Scientist: The target is an anti-anti-sigma factor from Glycomyces, and the binder is a nanobody, numbered sequentially along its chain.

Target: MTAEPAVDTWPLRIEECECHAGGIAIFGEIDLNGHAQWEHALRLSIGITRETHVHLAGLRFIDVRGVAMLVNIADELSGGKRVVVHDAPPGLHRVMEVLWSDSGAAIEIEGRQ

Starting design: QVQLVESGGGLVQAGGSLRLSCAASGRTDSIVAYGWFRQAPGKERESVAAIIVDDGMTHYADSVKGRFTISRDNSKNTVYLQMNSLKPEDTAVYYCAAVTLERYDEDPEEAYWGQGTQVTVSS

Computed backbone of the complex, before any changes:
């Protein structure tokens, strides 16, 4: 399989954050090539603690499917558990309000700046 | 630009079924997701169901899981909401929404809404 274009790609990188136990920090892009890695990281992180912290300051792009994965996994939460999203890109909240307004109870969005 | 037109609403008795349609026109090749919303009098608009165009991933509100099905015809720019086992609390104006553009961090997502179709479920 040819790797095109390889030089200008920003591979998805997901790391544990140092600021919150069990939190994750996201770097690069969540698109077709990153969806499996994104879903896996979310499944491992969300619901382990009462609040799961997701840091998006390093995220350059997320497609609508990436947002849907976050919402669907967060919707499986119970018992007052929730996801706190830090440094969300400006459009993320709008997409969630347009498509998944009832999921806001399990997800708290804190925008960039 | 995208235009959305809902149809299929009406009056139905509890336990009945309706199928809503949402026909998209204009720049439909840029649509990445569709959603159905509803708004009852005196209540906030709430999501009902959503579908992602490229792989068909869906999401449903808890209040409609198992009763409603969102689907899309790949050969048409049309999304459907099959509503079964209808209850009086499903009474609302139902809106179709579409989201265009794939990037959120540089280009804001554009969202388009239909005018809505009334669904009334009598007891």
């Amino acid at each position: 399989m040819t790797a095109e274009p390889a030089v200008d790609t920003w591979p998805l990188r997901i790391e544990e954050c140092e600021c919150h136990a069990g939190g994750i920090a996201i770097f690069g892009e969540i698109d077709l090539n990153g969806h499996a890695q994104w879903e896996h990281a979310l499944r491992l992180s969300i619901g382990i603690t009462r609040e799961t912290h997701v840091h998006l300051a390093g995220l350059r792009f997320i497609d609508v499917r990436g947002v849907a994965m976050l919402v669907n996994i967060a919707d499986e939460l119970s018992g007052g558990k929730r996801v706190v999203v830090h440094d969300a890109p400006p459009g993320l909240h709008r997409v969630m309000e347009v498509l998944w307004s009832d999921s806001g109870a399990a997800i708290e969005i804190e925008g960039r700046q | 630009q995208v235009q959305l037109v809902e149809s299929g609403g009406g009056l139905v008795q509890a336990g009945g079924s309706l199928r809503l349609s949402c026909a998209a026109s204009g720049r439909t090749d840029s649509i990445v997701a569709y959603g159905w919303f509803r708004q009852a009098p005196g209540k906030e608009r709430e999501s009902v169901a959503a579908i992602i165009v490229d792989d068909g991933m869906t999401h449903y509100a808890d209040s409609v899981k198992g009763r409603f099905t969102i689907s899309r015809d790949n050969s048409k720019n049309t999304v459907y909401l099959q509503m079964n086992s209808l209850k009086p609390e499903d009474t609302a104006v139902y809106y179709c929404a579409a989201v265009t553009l794939e990037r959120y961090d540089e280009d804001p997502e554009e969202a388009y809404w239909g005018q809505g179709t009334q669904v009334t479920v009598s007891s």

How does the binder sit?

Colleague: Every structure and outcome here is computed, not measured. The binder covers a largely hydrophobic, helical surface. Its V32, A33 and I52 meet target V64, while its F37, V99, A111 and W113 gather around target V98. Binder S47, A50, I52 and H59 contact target W100. Toward the edges, binder D55 and R103 form salt bridges with target R65 and E29, and H59 hydrogen-bonds to target D75.

Scientist: The first step is V99Y, in CDR3, where the valine rests against target V98 and L99. What is the predicted verdict for binding?

Colleague: Unfavourable; predicted binding goes down. No reliable pose emerges, so there are no new contacts to describe. Valine is compact, and a tyrosine ring probably has too little room against that helix.

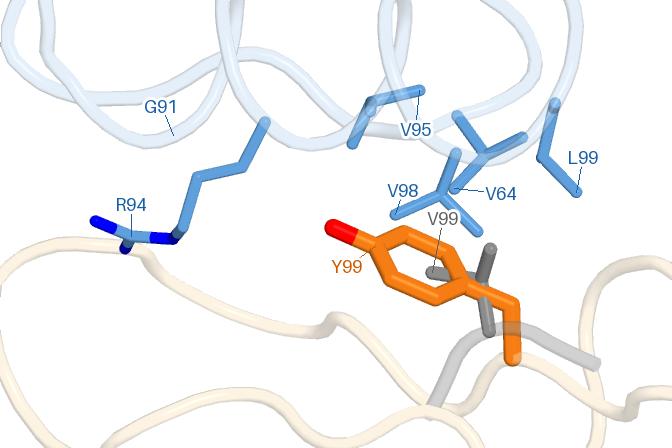
V99Y beside target V64, V95, V98 and L99, with the old side chain in gray, the new one in orange and target residues in blue. Throughout, dashed lines are the polar contacts of just the one model drawn; the text follows the consensus of the predictions, so the two can differ.

Scientist: D107 in CDR3 has no lasting contact with the target. Is D107N expected to strengthen binding?

Colleague: No, predicted binding stays about the same. The asparagine also stays clear, and elsewhere binder I52 loses touch with target W100. The charge at 107 seems to matter little in this pose. We keep the starting design.

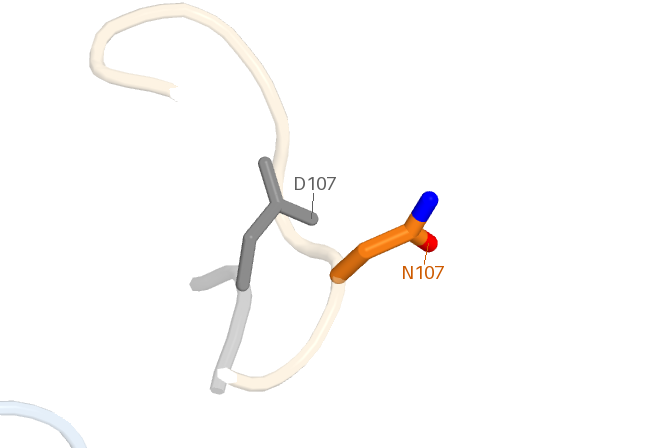
D107N, with no target residue near enough to draw.

Scientist: Next is D55L/R103Q/D105E. D55 in CDR2 pairs with target R65. In CDR3, R103 pairs with target E29 and lies against F61, while D105 only grazes R60 and F61. Does this make the modelled association less stable?

Colleague: Yes, it becomes far less stable in the model, with no dependable pose. Leucine and glutamine are uncharged, so losing the salt bridges is a plausible cause, but I can't divide the blame among the mutations.

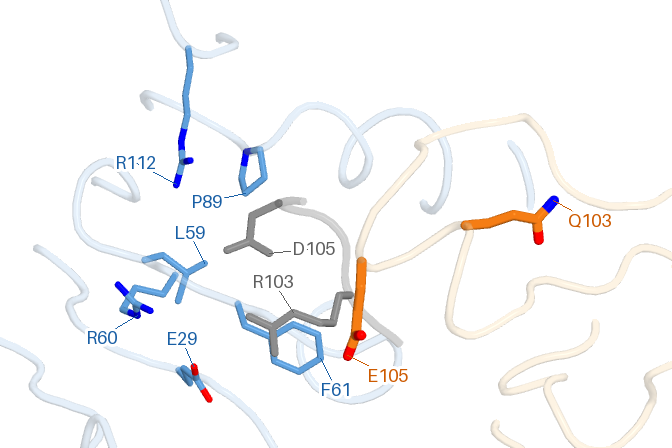
R103Q and D105E near target E29, R60 and F61, with the variant laid onto the earlier pose.

Scientist: A33 in CDR1 touches target V64 and L99. Does A33R weaken predicted binding?

Colleague: Yes, by a lot, and the binder's placement becomes uncertain. Arginine likely forces a long, charged side chain into a tight, greasy space suited to a methyl group.

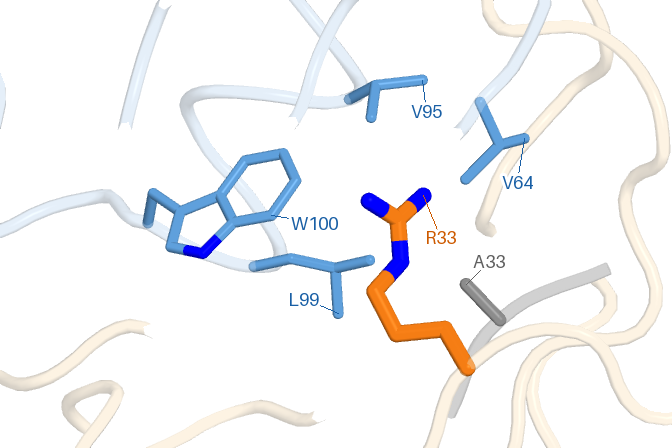
A33R with target V64, V95, L99 and W100.

Scientist: I52 in CDR2 sits against target V64, A68 and W100. What verdict would you give I52L?

Colleague: Neutral; predicted binding is flat. Leucine keeps those neighbours and also reaches target R65. It matches isoleucine in size and hydrophobicity, so it presumably does the same job. The current lead keeps I52.

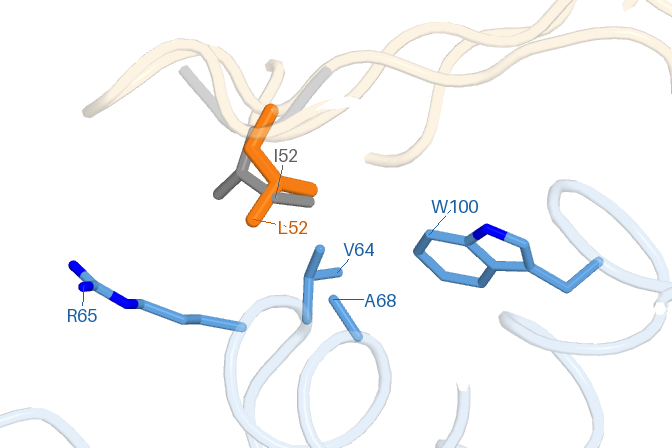
I52L with target V64, R65, A68 and W100.

Scientist: T58, also in CDR2, just brushes target N72. Does T58S strengthen binding in the model?

Colleague: No, modelled binding hardly moves, and the mutation isn't kept. Serine brushes N72 in the same way. It retains the hydroxyl, and the missing methyl apparently contributes little.

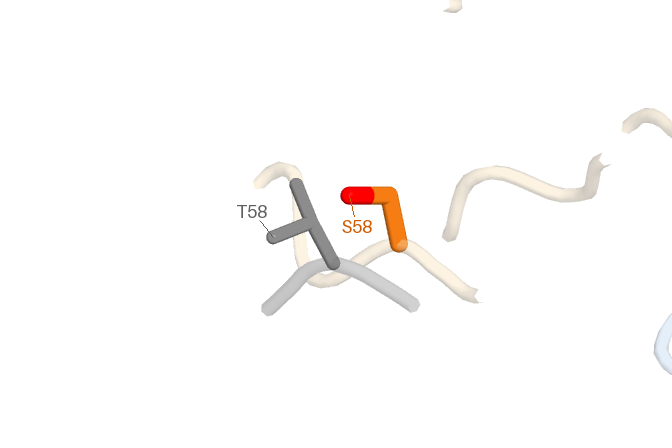
T58S, with no target residue close enough to show.

Scientist: Back to I52 and its contacts with target V64, A68 and W100. Does I52D make the predicted association less stable?

Colleague: Yes, the predicted association is much less stable, and no convincing pose remains. Target R65 is nearby, but the site is mostly nonpolar. Aspartate probably gives up the packing and pays heavily to shed water from its charge.

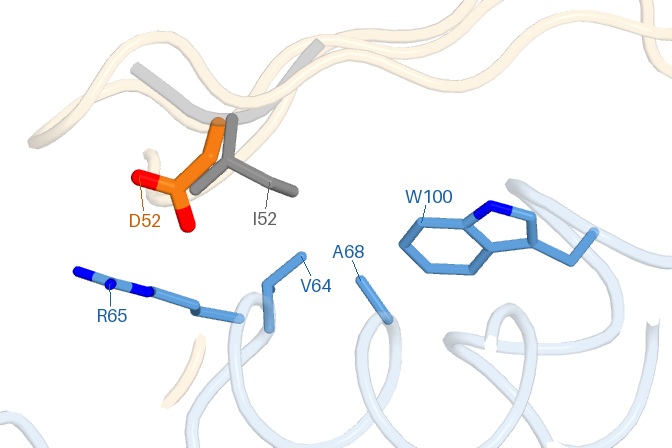
I52D among target V64, R65, A68 and W100.

Scientist: And I52Y, replacing the same isoleucine on the same patch? Is it expected to weaken binding?

Colleague: Yes, predicted binding falls sharply, again without a trustworthy pose. Taken with leucine and aspartate, this suggests that the site needs a medium-sized aliphatic side chain, and that the ring is too bulky.

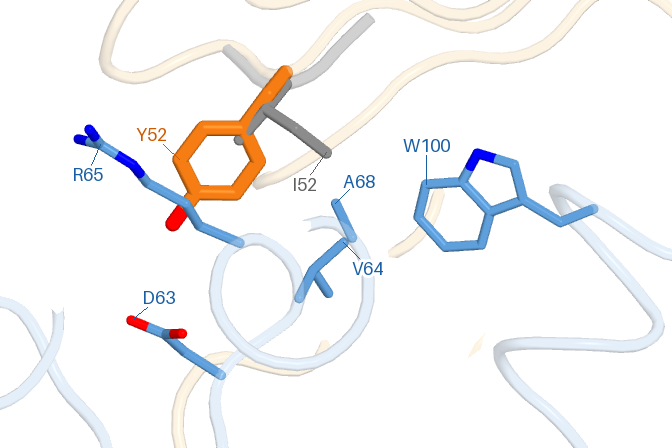
I52Y with target D63, V64, R65, A68 and W100.

Scientist: Now D55I/E102F/R103M. D55 and R103 hold the salt bridges to target R65 and E29. R103 also leans on target F61, which E102 in CDR3 scarcely reaches. What is the verdict?

Colleague: Unfavourable; computed binding goes down, and the pose is unresolved. Hydrophobic groups near F61 might seem attractive, but they may not compensate for the lost charge pairs. No single mutation can be held responsible.

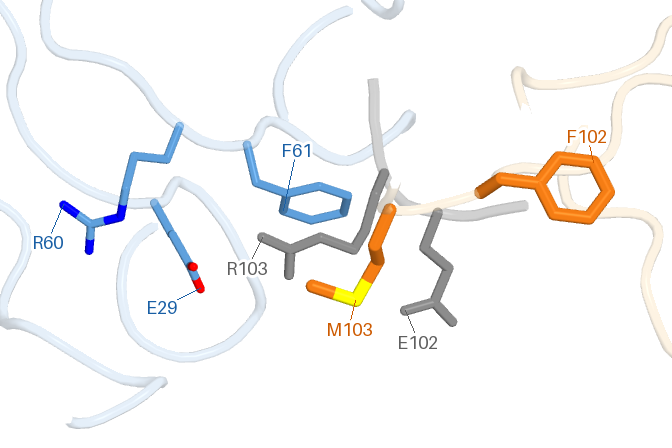
R103M and E102F near target E29, R60 and F61.

Scientist: Take V32I/D55A/H59T. V32 in CDR1 touches target V64, and D55 pairs with R65. H59 in CDR2 lies against target V71, D75 and W100 and hydrogen-bonds to D75. Does the combination strengthen predicted binding?

Colleague: No, predicted binding gets much weaker, with no credible pose. Alanine cannot form the salt bridge, threonine may fall short of D75, and isoleucine could crowd V64. Any of these could contribute.

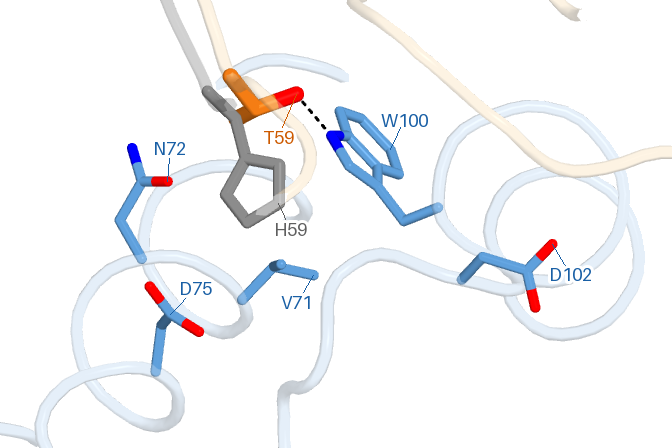
H59T with target V71, N72, D75, W100 and D102.

Scientist: T58 has only that glancing contact with target N72. Does T58G make the modelled association less stable?

Colleague: Yes, far less stable in the model, and the binder finds no clear position. The contacts don't explain it. Since serine is tolerated, glycine's flexibility may unsettle the strand that carries binder M57 and H59.

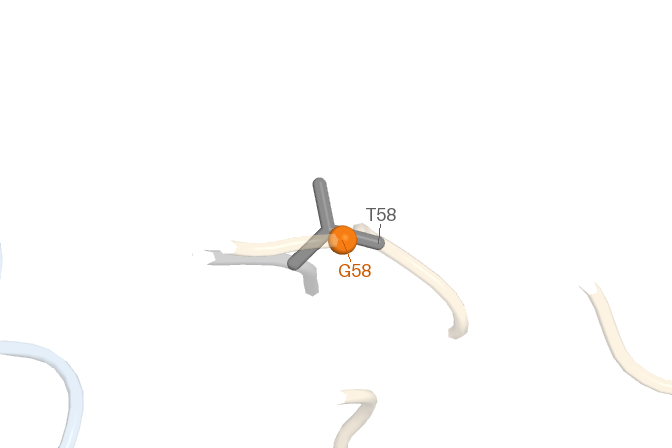
T58G, with the variant laid onto the earlier pose and no target residue near enough to draw.

Scientist: What about A33W/I52Y/R103F? A33 meets target V64 and L99, I52 meets V64, A68 and W100, and R103 meets E29 and F61. Does this weaken predicted binding?

Colleague: Yes, severely, and no pose can be trusted. I52Y does comparable harm alone, so this says little about the other mutations. Crowding around target V64 is a likely cause. The starting design is still the current lead.

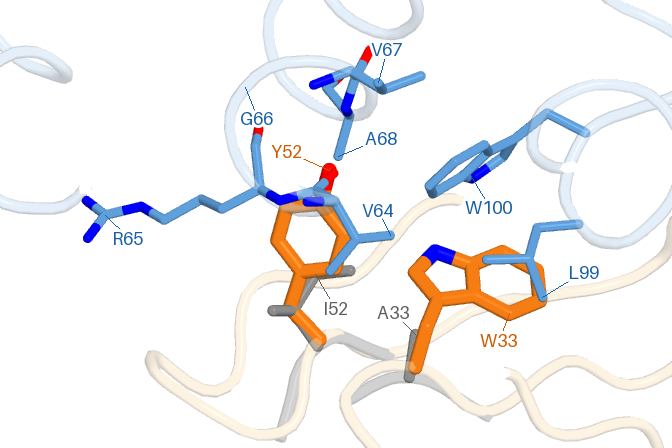
I52Y and A33W near target V64, A68, L99 and W100, with the variant laid onto the earlier pose.

Scientist: Y104 in CDR3 rests on target I62, P89 and G91. What verdict would you give Y104G?

Colleague: Favourable; predicted binding goes up, and this becomes the current lead. Glycine makes no lasting contact itself. Elsewhere, binder L101 now meets target F61, binder E46 meets target D102, and I52 trades target W100 for R65. Perhaps removing the ring lets CDR3 settle more comfortably, though the contacts alone don't establish that.

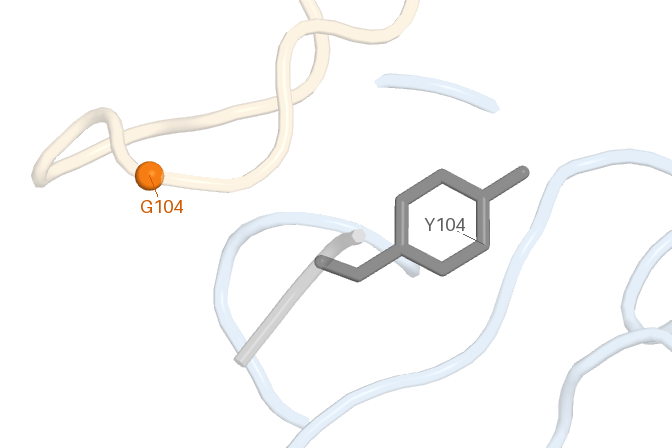
Y104G, with the old binder laid onto the new pose and no target residue close enough to show.

Scientist: In that lead, E109 in CDR3 hydrogen-bonds through its backbone to target R94. Is E109Y predicted to strengthen binding?

Colleague: Yes, it strengthens predicted binding and joins Y104G in the current lead. Tyrosine keeps the R94 bond, nestles against target F61, V64, G91 and V95, and hydrogen-bonds to the backbone of I62 and V64. The ring seems to fill a hydrophobic hollow that glutamate suits poorly. Elsewhere, binder A33 and A50 gain contact with target L99, and S47 gains a backbone hydrogen bond to target S101. A33 leaves target V64, and binder E46 moves away from the like-charged D102.

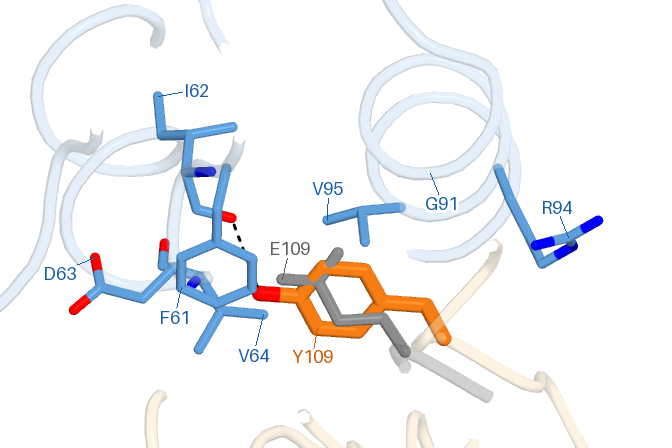
E109Y with target F61, I62, V64, G91, R94 and V95.

Scientist: Next is M57W/L101Y/D107I. M57 in CDR2 touches target A68. In CDR3, L101 touches target F61, and D107 now forms a salt bridge with R94. Does the modelled association become less stable?

Colleague: No, predicted stability is about the same, and the current lead stands. W57 covers target R65 and A68, Y101 stays on F61, and I107 meets P90 in place of the salt bridge. Binder V99 gains target V95, among other shifts, while R103 loses its pairing with target E29. Added packing may roughly offset the lost interactions.

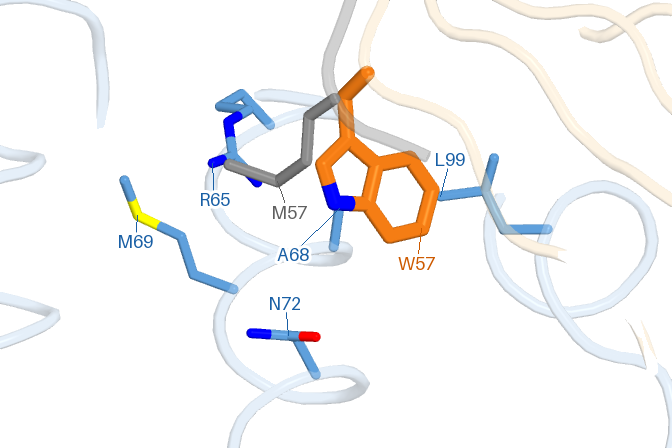
M57W with target R65, A68, M69, N72 and L99.

Scientist: Y109 lies among target F61, V64, G91 and V95, with hydrogen bonds to I62, V64 and R94. Does Y109R weaken predicted binding?

Colleague: Yes, it does in the model, so tyrosine stays. Arginine only skims target R94, and the pose shifts. Binder L101 gains target D63, but the D55 salt bridge, M57's contact with A68 and S47's backbone bond to S101 all go. Like glutamate, arginine is probably too polar for the hollow, and R94 may repel it.

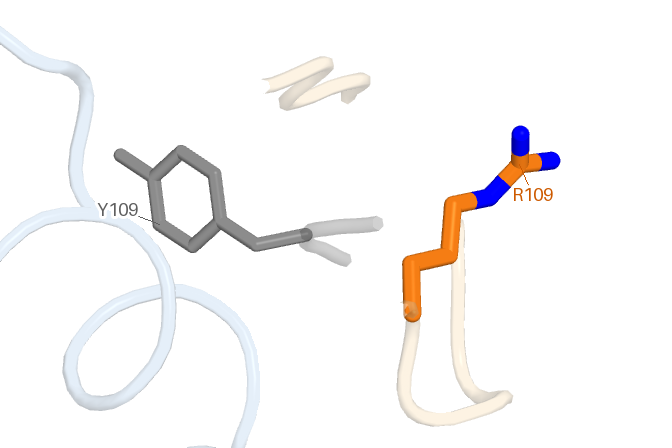
Y109R, with the old binder laid onto the new pose and no target residue near enough to draw.

Scientist: Consider D54E/G104R/Y109F. Neither D54 in CDR2 nor G104 keeps contact with the target, while Y109 fills that hollow and bonds to the target's backbone. What is the verdict?

Colleague: Strongly favourable; predicted binding goes up a great deal, and all three mutations are kept. R104 forms salt bridges with target E29 and D31 and lies against F61. F109 contacts target D63, V64, G91 and V95 and keeps the R94 bond, though the bonds to I62 and V64 are gone. Binder R45 also gains a hydrogen bond to the backbone of target E97. E54 sits near target D63, a possible repulsion. The new salt bridges are a tempting explanation, but no mutation is isolated here.

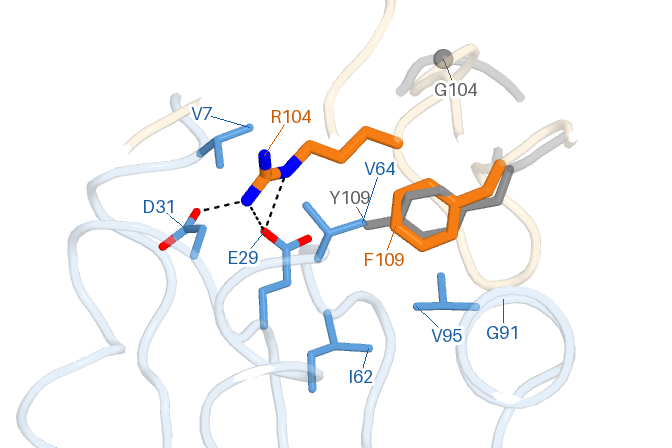
Y109F and G104R with target E29, D31, I62, V64, G91 and V95.

Scientist: Which design comes out best overall?

Colleague: That one, which differs from the start by D54E/Y104R/E109F. It has a confidently modelled interface and is predicted to bind far better than the starting design.

Final design: QVQLVESGGGLVQAGGSLRLSCAASGRTDSIVAYGWFRQAPGKERESVAAIIVEDGMTHYADSVKGRFTISRDNSKNTVYLQMNSLKPEDTAVYYCAAVTLERRDEDPFEAYWGQGTQVTVSS

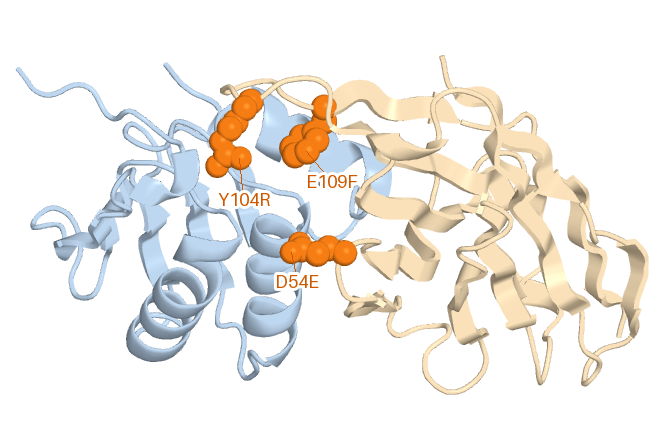
The final complex, with the target in pale blue, the binder in pale orange and the side chains that differ from the start as orange spheres.

Scientist: So what does this target want from a binder?

Colleague: The predictions favour a closely fitted hydrophobic centre over target V64, A68, V98, L99 and W100. That means a small side chain at binder position 33, isoleucine or leucine at 52, and a compact valine at 99. Position 109 is where an aromatic ring pays off, filling the hollow beside target V64, G91 and V95.

Around the edge, they favour complementary polar groups: binder R104 against target E29 and D31, D55 against R65, H59 against D75, and E106 and D107 against R112 and R94. These appear in the best design, though their separate contributions there remain uncertain.

They argue against arginine at 33, tyrosine at 52 or 99, aspartate at 52, glutamate or arginine at 109, and glycine at 58, where threonine or serine serves. The original tyrosine at 104 also fares worse than glycine, so a side chain can touch the target and still be worth replacing.